How does an antibody grip a surface where charged, polar and greasy groups lie side by side? This site, on an IclR-ED domain-containing protein from an unclassified Streptomyces, offers loops rich in arginine and threonine beside a helix bearing both acidic and nonpolar side chains. Covering a polar group strips away its water, a cost the binder must repay with suitable partners.

Target sequence: MSIPVGSRFPAYATAMGRVLLSGLDEDAFRAYLERVDLQPLTGHTVRDIEQLRAIITAAREERHCVADRELNQSLRAVAVPVHDRSGVPIAAADIAAGTGTRTLDELRAMVPHLRQCATGIETDLRLVSGP

Starting antibody Fv: VH: QVQLQQSGAELVRPGTSVKISCKASGYTFTDHTMGWVKQRPGHGLEWIGDIDPSDGETNYNEKFKGKATLTADTSSSTAYMQLSSLTSEDSAVYFCATRSMGLAYWGQGTTLTVSS VL: DIQMTQSSSSFSVSLGDRTTITCKASEDLWIFFAWFQQKPGNAPRLLISGITKLHTGVPSRFSGSGSGKDYTLSITSLQTEDVATYYCQQFNKIPFTFGGGTKLEIK

Binder residues carry H: for the heavy chain or L: for the light chain, and target residues have no prefix. Numbering is sequential along each chain. Every structure and binding outcome here is a prediction, with no laboratory measurement behind it. The starting design is the first running best.

Q: H:Ser100 in CDR-H3 rests against Asp105, and its backbone hydrogen-bonds to Thr103. L:Phe91 in CDR-L3 lies against Glu106, and its backbone bonds to Arg102. Hypothetically, would arginine in place of H:Ser100 and valine in place of L:Phe91 make binding worse or better?

A: Far worse, the prediction says, and the mutant cannot be placed reliably on the target. Arginine may crowd a close backbone approach, or valine may leave a gap, but the two effects cannot be separated.

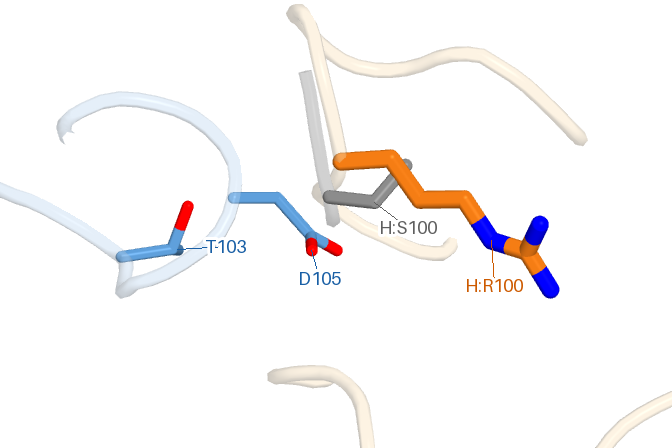
Arginine in place of H:Ser100 is shown near Thr103 and Asp105, with the old side chain gray, the new one orange and target residues blue. Only one of the repeated predictions is pictured each time, with dashes for its possible hydrogen bonds; only those that persist from model to model count as bonds in the text.

Q: H:Arg99 in CDR-H3 forms a salt bridge with Glu106, hydrogen-bonds to the Thr101 backbone and touches Thr103, while sitting near the like charge of Arg102. If a mutant with tyrosine in place of H:Arg99 were made, would it lose grip?

A: Yes, its predicted grip loosens greatly, and no dependable pose emerges. Losing the salt bridge probably costs more than any relief from repulsion returns.

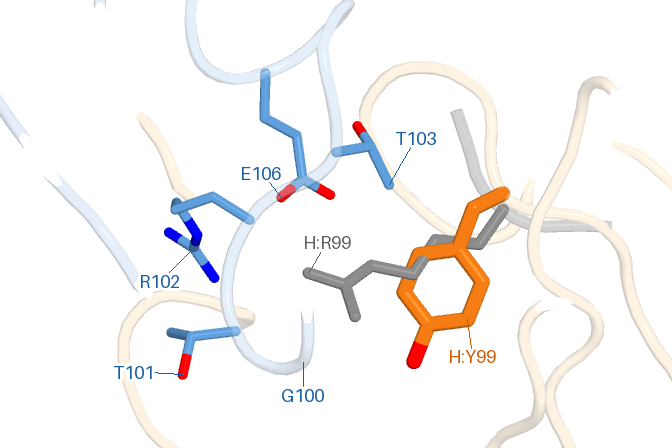
Tyrosine in place of H:Arg99 is overlaid on the earlier design's pose, near Thr101, Arg102, Thr103 and Glu106.

Q: L:Phe32 in CDR-L1 nestles against Arg102, Glu106 and Met110, while L:Ile94 in CDR-L3 grazes Gly100 and Thr101. Do histidine in place of L:Phe32 and leucine in place of L:Ile94 weaken the interaction?

A: Yes, the modelled interaction weakens sharply, leaving the new contacts uncertain. A smaller, more polar ring at the well-packed position is the likelier cause, though leucine may contribute.

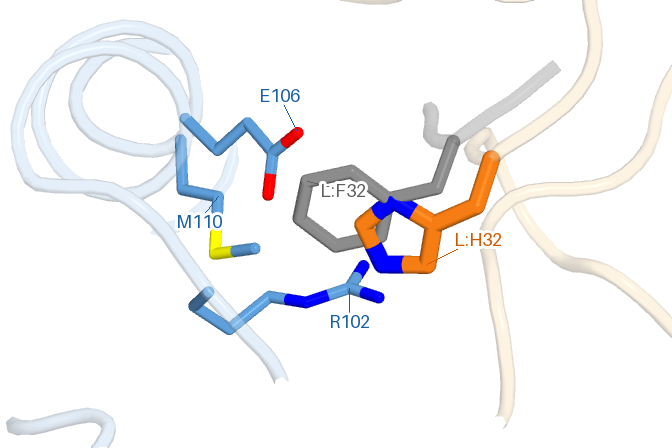
Histidine in place of L:Phe32 appears with Arg102, Glu106 and Met110.

Q: H:Ser54 in CDR-H2 only brushes Arg69. Would aspartate in place of H:Ser54 make binding worse or better?

A: Neither, as computed, so serine stays. The aspartate forms a salt bridge with Arg69, and H:Glu57 settles against Thr99. Since H:Asp55 already pairs with Arg69, another acid may add too little to outweigh the water it sheds.

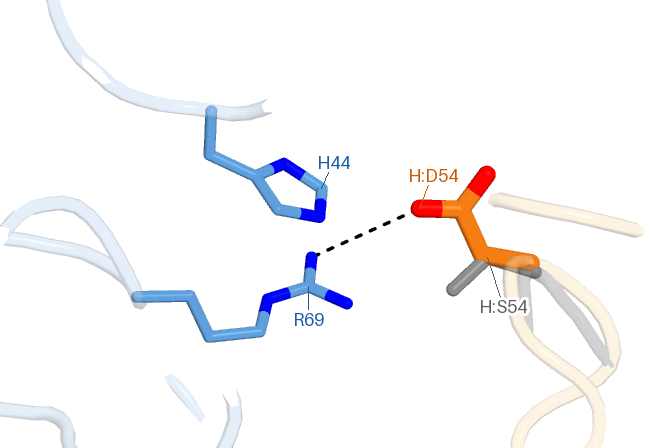
Aspartate in place of H:Ser54 appears with His44 and Arg69.

Q: H:Arg99 reaches Thr101, Thr103 and Glu106. If a mutant with serine in place of H:Arg99 were made, would it lose grip?

A: Yes, a much looser grip is expected, with no trustworthy pose. Small serine fares as badly as bulky tyrosine, suggesting that this position depends on arginine's charge and hydrogen bonding.

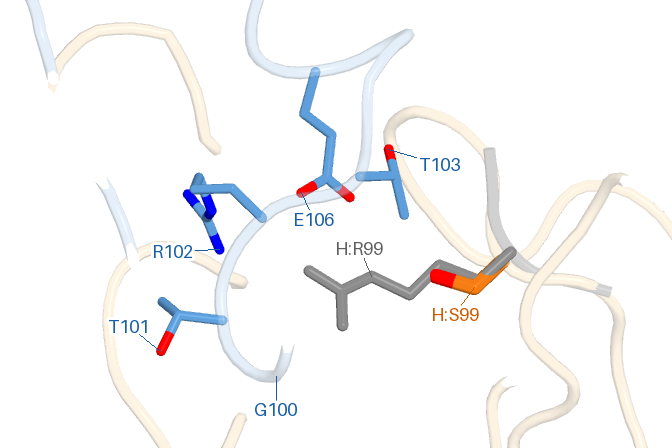
Serine in place of H:Arg99 is overlaid on the earlier design's pose, near Thr101, Arg102, Thr103 and Glu106.

Q: H:Met101 in CDR-H3 lies across Glu106 and Ala109, and L:Phe91 also meets Glu106. Do aspartate in place of H:Met101 and histidine in place of L:Phe91 weaken the interaction?

A: Yes, severely in the prediction, and the binding geometry becomes unclear. Aspartate would bring a negative charge near Glu106, and both mutations reduce nonpolar surface. Either could be responsible.

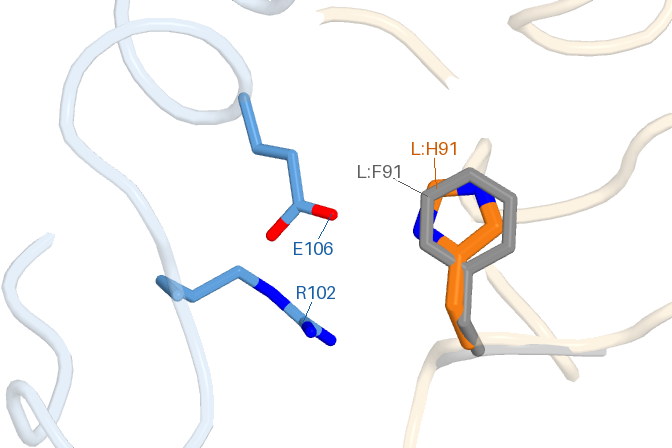
Histidine in place of L:Phe91 appears with Arg102 and Glu106.

Q: H:His32 in CDR-H1 skims Asp105, and H:Glu57 in CDR-H2 hydrogen-bonds to Thr99. Hypothetically, would leucine in place of H:His32 and tyrosine in place of H:Glu57 make binding worse or better?

A: Predicted binding is about the same, and neither mutation is kept. Leucine finds no lasting contact, tyrosine leans on Gly100, and L:Trp30 loses touch with Ile95. The new packing may roughly offset what is lost.

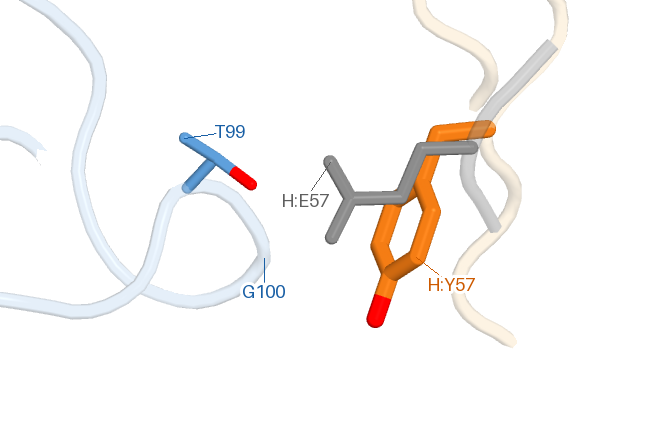
Tyrosine in place of H:Glu57 appears with Thr99 and Gly100.

Q: L:Ile31 in CDR-L1 meets the helix at Ala109, Met110 and His113, while L:Phe91 contacts Arg102 and Glu106. Would a mutant with leucine in place of L:Ile31 and aspartate in place of L:Phe91 lose grip?

A: Yes, its computed grip is far looser, and its placement is unresolved. Trading a ring for an acid beside Glu106 seems the harsher change, but leucine's different branching could matter too.

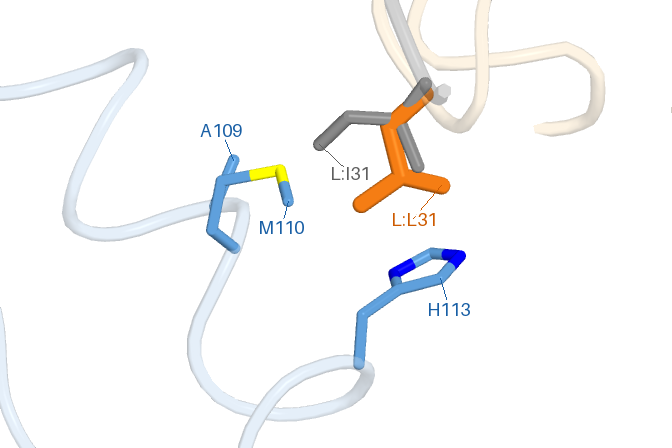
Leucine in place of L:Ile31 is overlaid on the earlier design's pose, near Ala109, Met110 and His113.

Q: H:Asn59 in CDR-H2 touches Gly100, H:Ser100 meets Thr103 and Asp105, and L:Phe91 meets Arg102 and Glu106. Do glycine in place of H:Asn59, arginine in place of H:Ser100 and leucine in place of L:Phe91 weaken the interaction?

A: Yes, the predicted interaction weakens, though less than in the earlier mutant that pairs this arginine with valine. Leucine may fill the ring's space better, but glycine is also new, and there is no reliable pose to settle the matter.

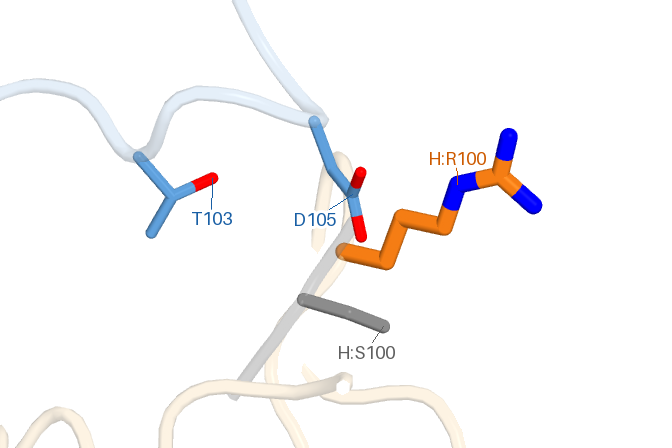
Arginine in place of H:Ser100 appears with Thr103 and Asp105.

Q: H:Asp52 in CDR-H2 forms a salt bridge with Arg76. Would isoleucine in place of H:Asp52 make binding worse or better?

A: Better, by prediction, and this mutant becomes the running best. Isoleucine gives up the salt bridge and presses against Thr99, while H:Asp55 gains a hydrogen bond to Gln73. Threonine has a methyl group as well as a hydroxyl, so nonpolar packing here plausibly pays more than a charge that is costly to bury.

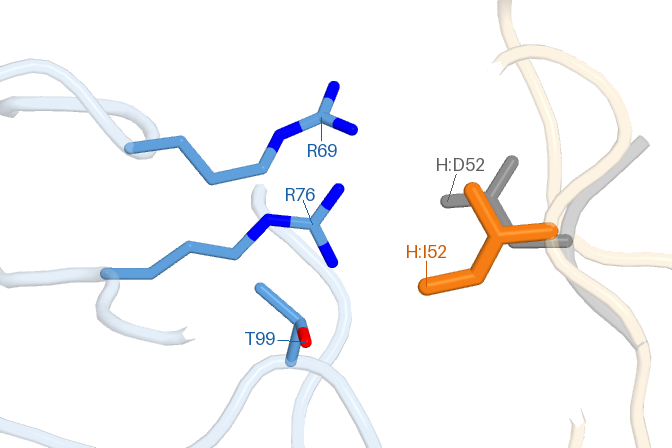
Isoleucine in place of H:Asp52 appears with Arg69, Arg76 and Thr99.

Q: H:Asp55 now pairs with Arg69 and bonds to Gln73, while H:Arg99 still engages Thr101, Thr103 and Glu106. If a mutant with serine in place of H:Asp55 and lysine in place of H:Arg99 were made, would it lose grip?

A: Yes, its modelled grip loosens drastically, with no clear docking arrangement. Lysine keeps the charge but lacks arginine's flat array of hydrogen-bond donors, and serine cannot form a salt bridge. Either loss could explain the result.

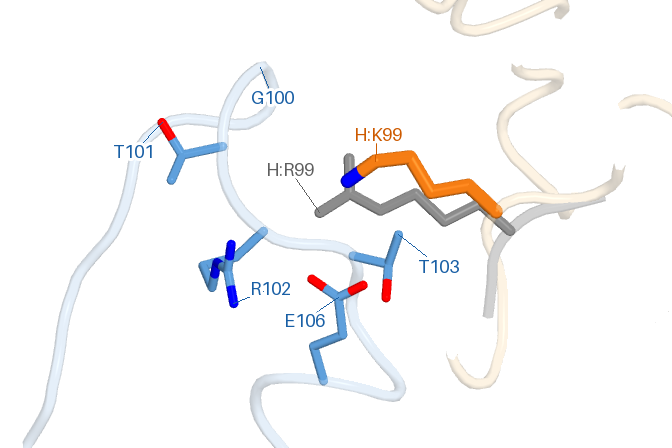
Lysine in place of H:Arg99 is overlaid on the earlier design's pose, near Thr101, Arg102, Thr103 and Glu106.

Q: L:Trp30 in CDR-L1 rests on Met110, and L:Phe96 in CDR-L3 just reaches Thr101 and Arg102. Do phenylalanine in place of L:Trp30 and histidine in place of L:Phe96 weaken the interaction?

A: No, the predicted interaction tightens, and both mutations join the running best. L:Phe30 contacts Met110 and His113, while L:His96 has no persistent target partner. Across the interface, H:Asp55 gains a hydrogen bond to His44, and H:Glu57 gains one to the Gly100 backbone. The smaller ring at L:Phe30 may seat the binder better, although neither mutation is tested alone.

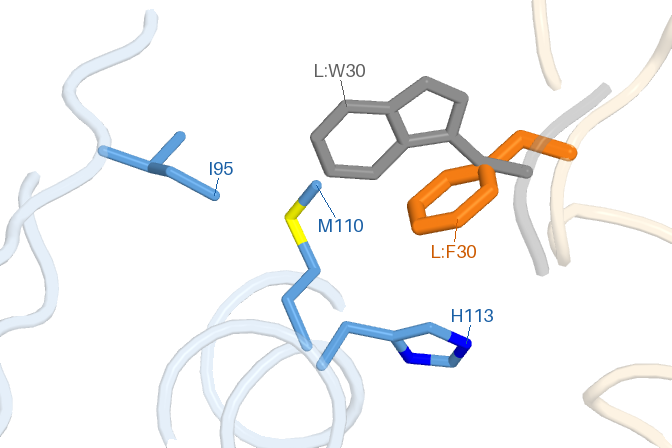
Phenylalanine in place of L:Trp30 appears with Ile95, Met110 and His113.

Q: L:Phe91 and its neighbour L:Asn92 both hydrogen-bond to Arg102 through their backbones, and the ring lies against Glu106. Hypothetically, would histidine in place of L:Phe91 and tryptophan in place of L:Asn92 make binding worse or better?

A: Far worse, as modelled, and the new contacts cannot be assigned. Backbone bonds depend on loop shape, so a polar ring or a bulky neighbour might disturb them indirectly.

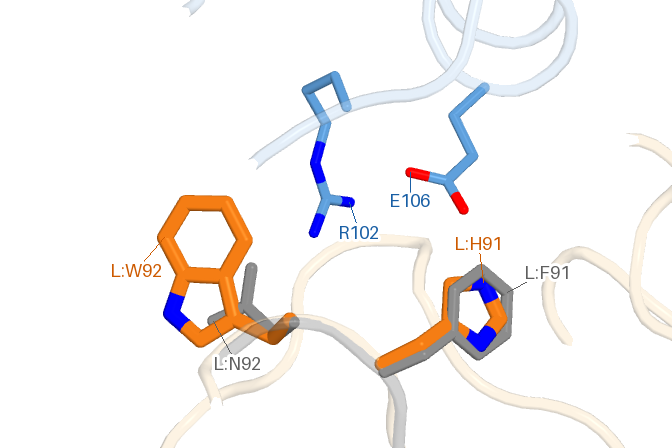
Histidine in place of L:Phe91 and tryptophan in place of L:Asn92 are overlaid on the earlier design's pose, near Arg102 and Glu106.

Q: H:Asn59 touches Gly100, L:Ile31 sits against Ala109 and Met110, and L:Phe91 contacts Arg102 and Glu106. Would a mutant with glutamate in place of H:Asn59, serine in place of L:Ile31 and tryptophan in place of L:Phe91 lose grip?

A: Yes, a large loss is predicted, with no convincing pose. Serine may give up packing against the helix, tryptophan may be too large, and glutamate adds charge to an already acidic loop. None can be singled out.

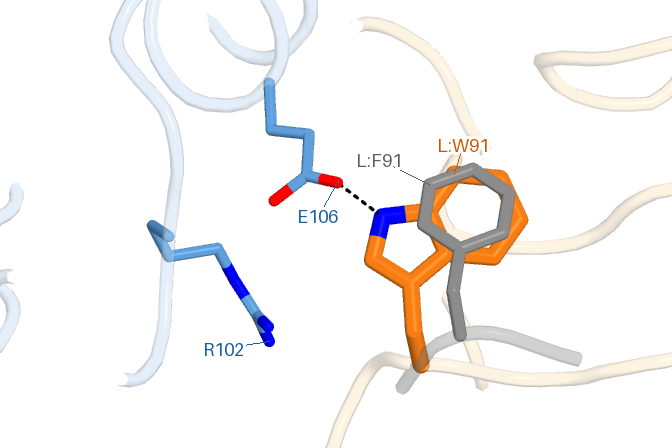
Tryptophan in place of L:Phe91 appears with Arg102 and Glu106.

Q: H:Thr33 in CDR-H1 lightly touches Thr103, L:His55 in CDR-L2 has no consistent target contact, and L:Ile94 grazes Gly100. Do glutamate in place of H:Thr33, glutamine in place of L:His55 and serine in place of L:Ile94 weaken the interaction?

A: No, the computed interaction tightens, and all three enter the running best. H:Glu33 lies against Thr103 and forms a salt bridge with Arg76, the former partner of H:Asp52. Neither L:Gln55 nor L:Ser94 holds a target contact, and H:Asn59 loses its packing against Gly100. The new salt bridge is the most visible explanation, but its share is not isolated.

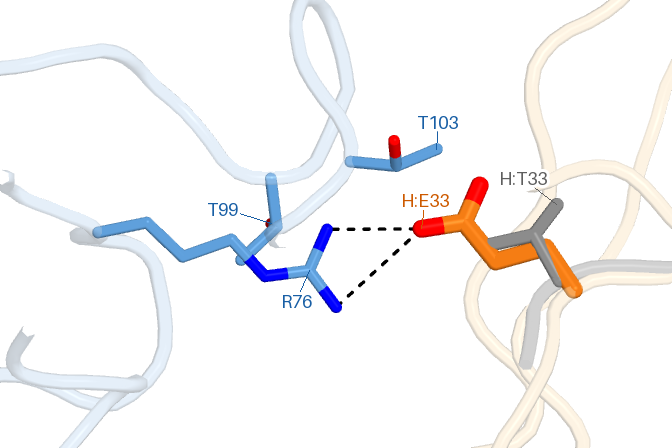
Glutamate in place of H:Thr33 appears with Arg76, Thr99 and Thr103.

This mutant is the best overall and is predicted to bind far better than the starting design. It carries H:Glu33, H:Ile52, L:Phe30, L:Gln55, L:Ser94 and L:His96.

Final sequence: VH: QVQLQQSGAELVRPGTSVKISCKASGYTFTDHEMGWVKQRPGHGLEWIGDIIPSDGETNYNEKFKGKATLTADTSSSTAYMQLSSLTSEDSAVYFCATRSMGLAYWGQGTTLTVSS VL: DIQMTQSSSSFSVSLGDRTTITCKASEDLFIFFAWFQQKPGNAPRLLISGITKLQTGVPSRFSGSGSGKDYTLSITSLQTEDVATYYCQQFNKSPHTFGGGTKLEIK

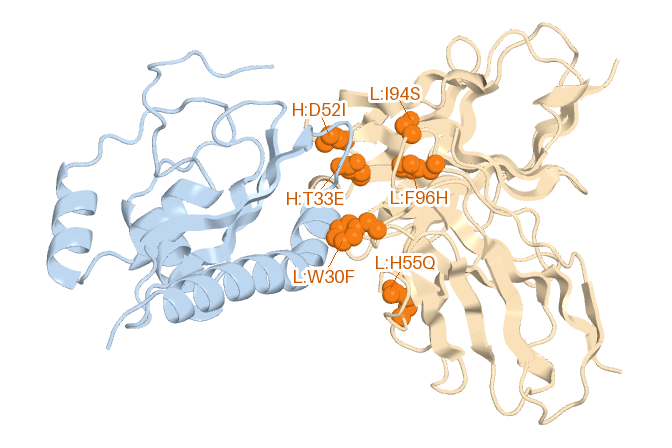
The final complex shows the target in pale blue and the binder in pale orange, with side chains that differ from the start as orange spheres.

The predictions favor a binder that holds the target's stretch from Thr101 to Glu106. H:Arg99 has the clearest support, since replacing it alone with tyrosine or serine sharply lowers predicted binding. Around it, the backbone of H:Ser100 bonds to Thr103, and those of L:Phe91 and L:Asn92 bond to Arg102. Along the helix, the favored side chains are nonpolar: H:Met101, L:Phe30, L:Ile31, L:Phe32 and L:Phe91.

Elsewhere, the predictions favor nonpolar H:Ile52 against Thr99, with acids at H:Glu33 for Arg76 and at H:Asp55 for Arg69, His44 and Gln73. H:Glu57 and H:Asn59 add hydrogen bonds to the Gly100 backbone. H:Ser54 bonds to Arg69 in the final design, and an acid there brings no predicted gain when tried.

Avoid replacing H:Arg99, and be wary of acids facing Glu106, bulk at H:Ser100 or L:Asn92, and polar substitutes along the helix. Every mutant lacking L:Phe91 is also predicted to bind worse. Apart from H:Arg99, these cautions rest on combined mutations, so they are less certain for any one position.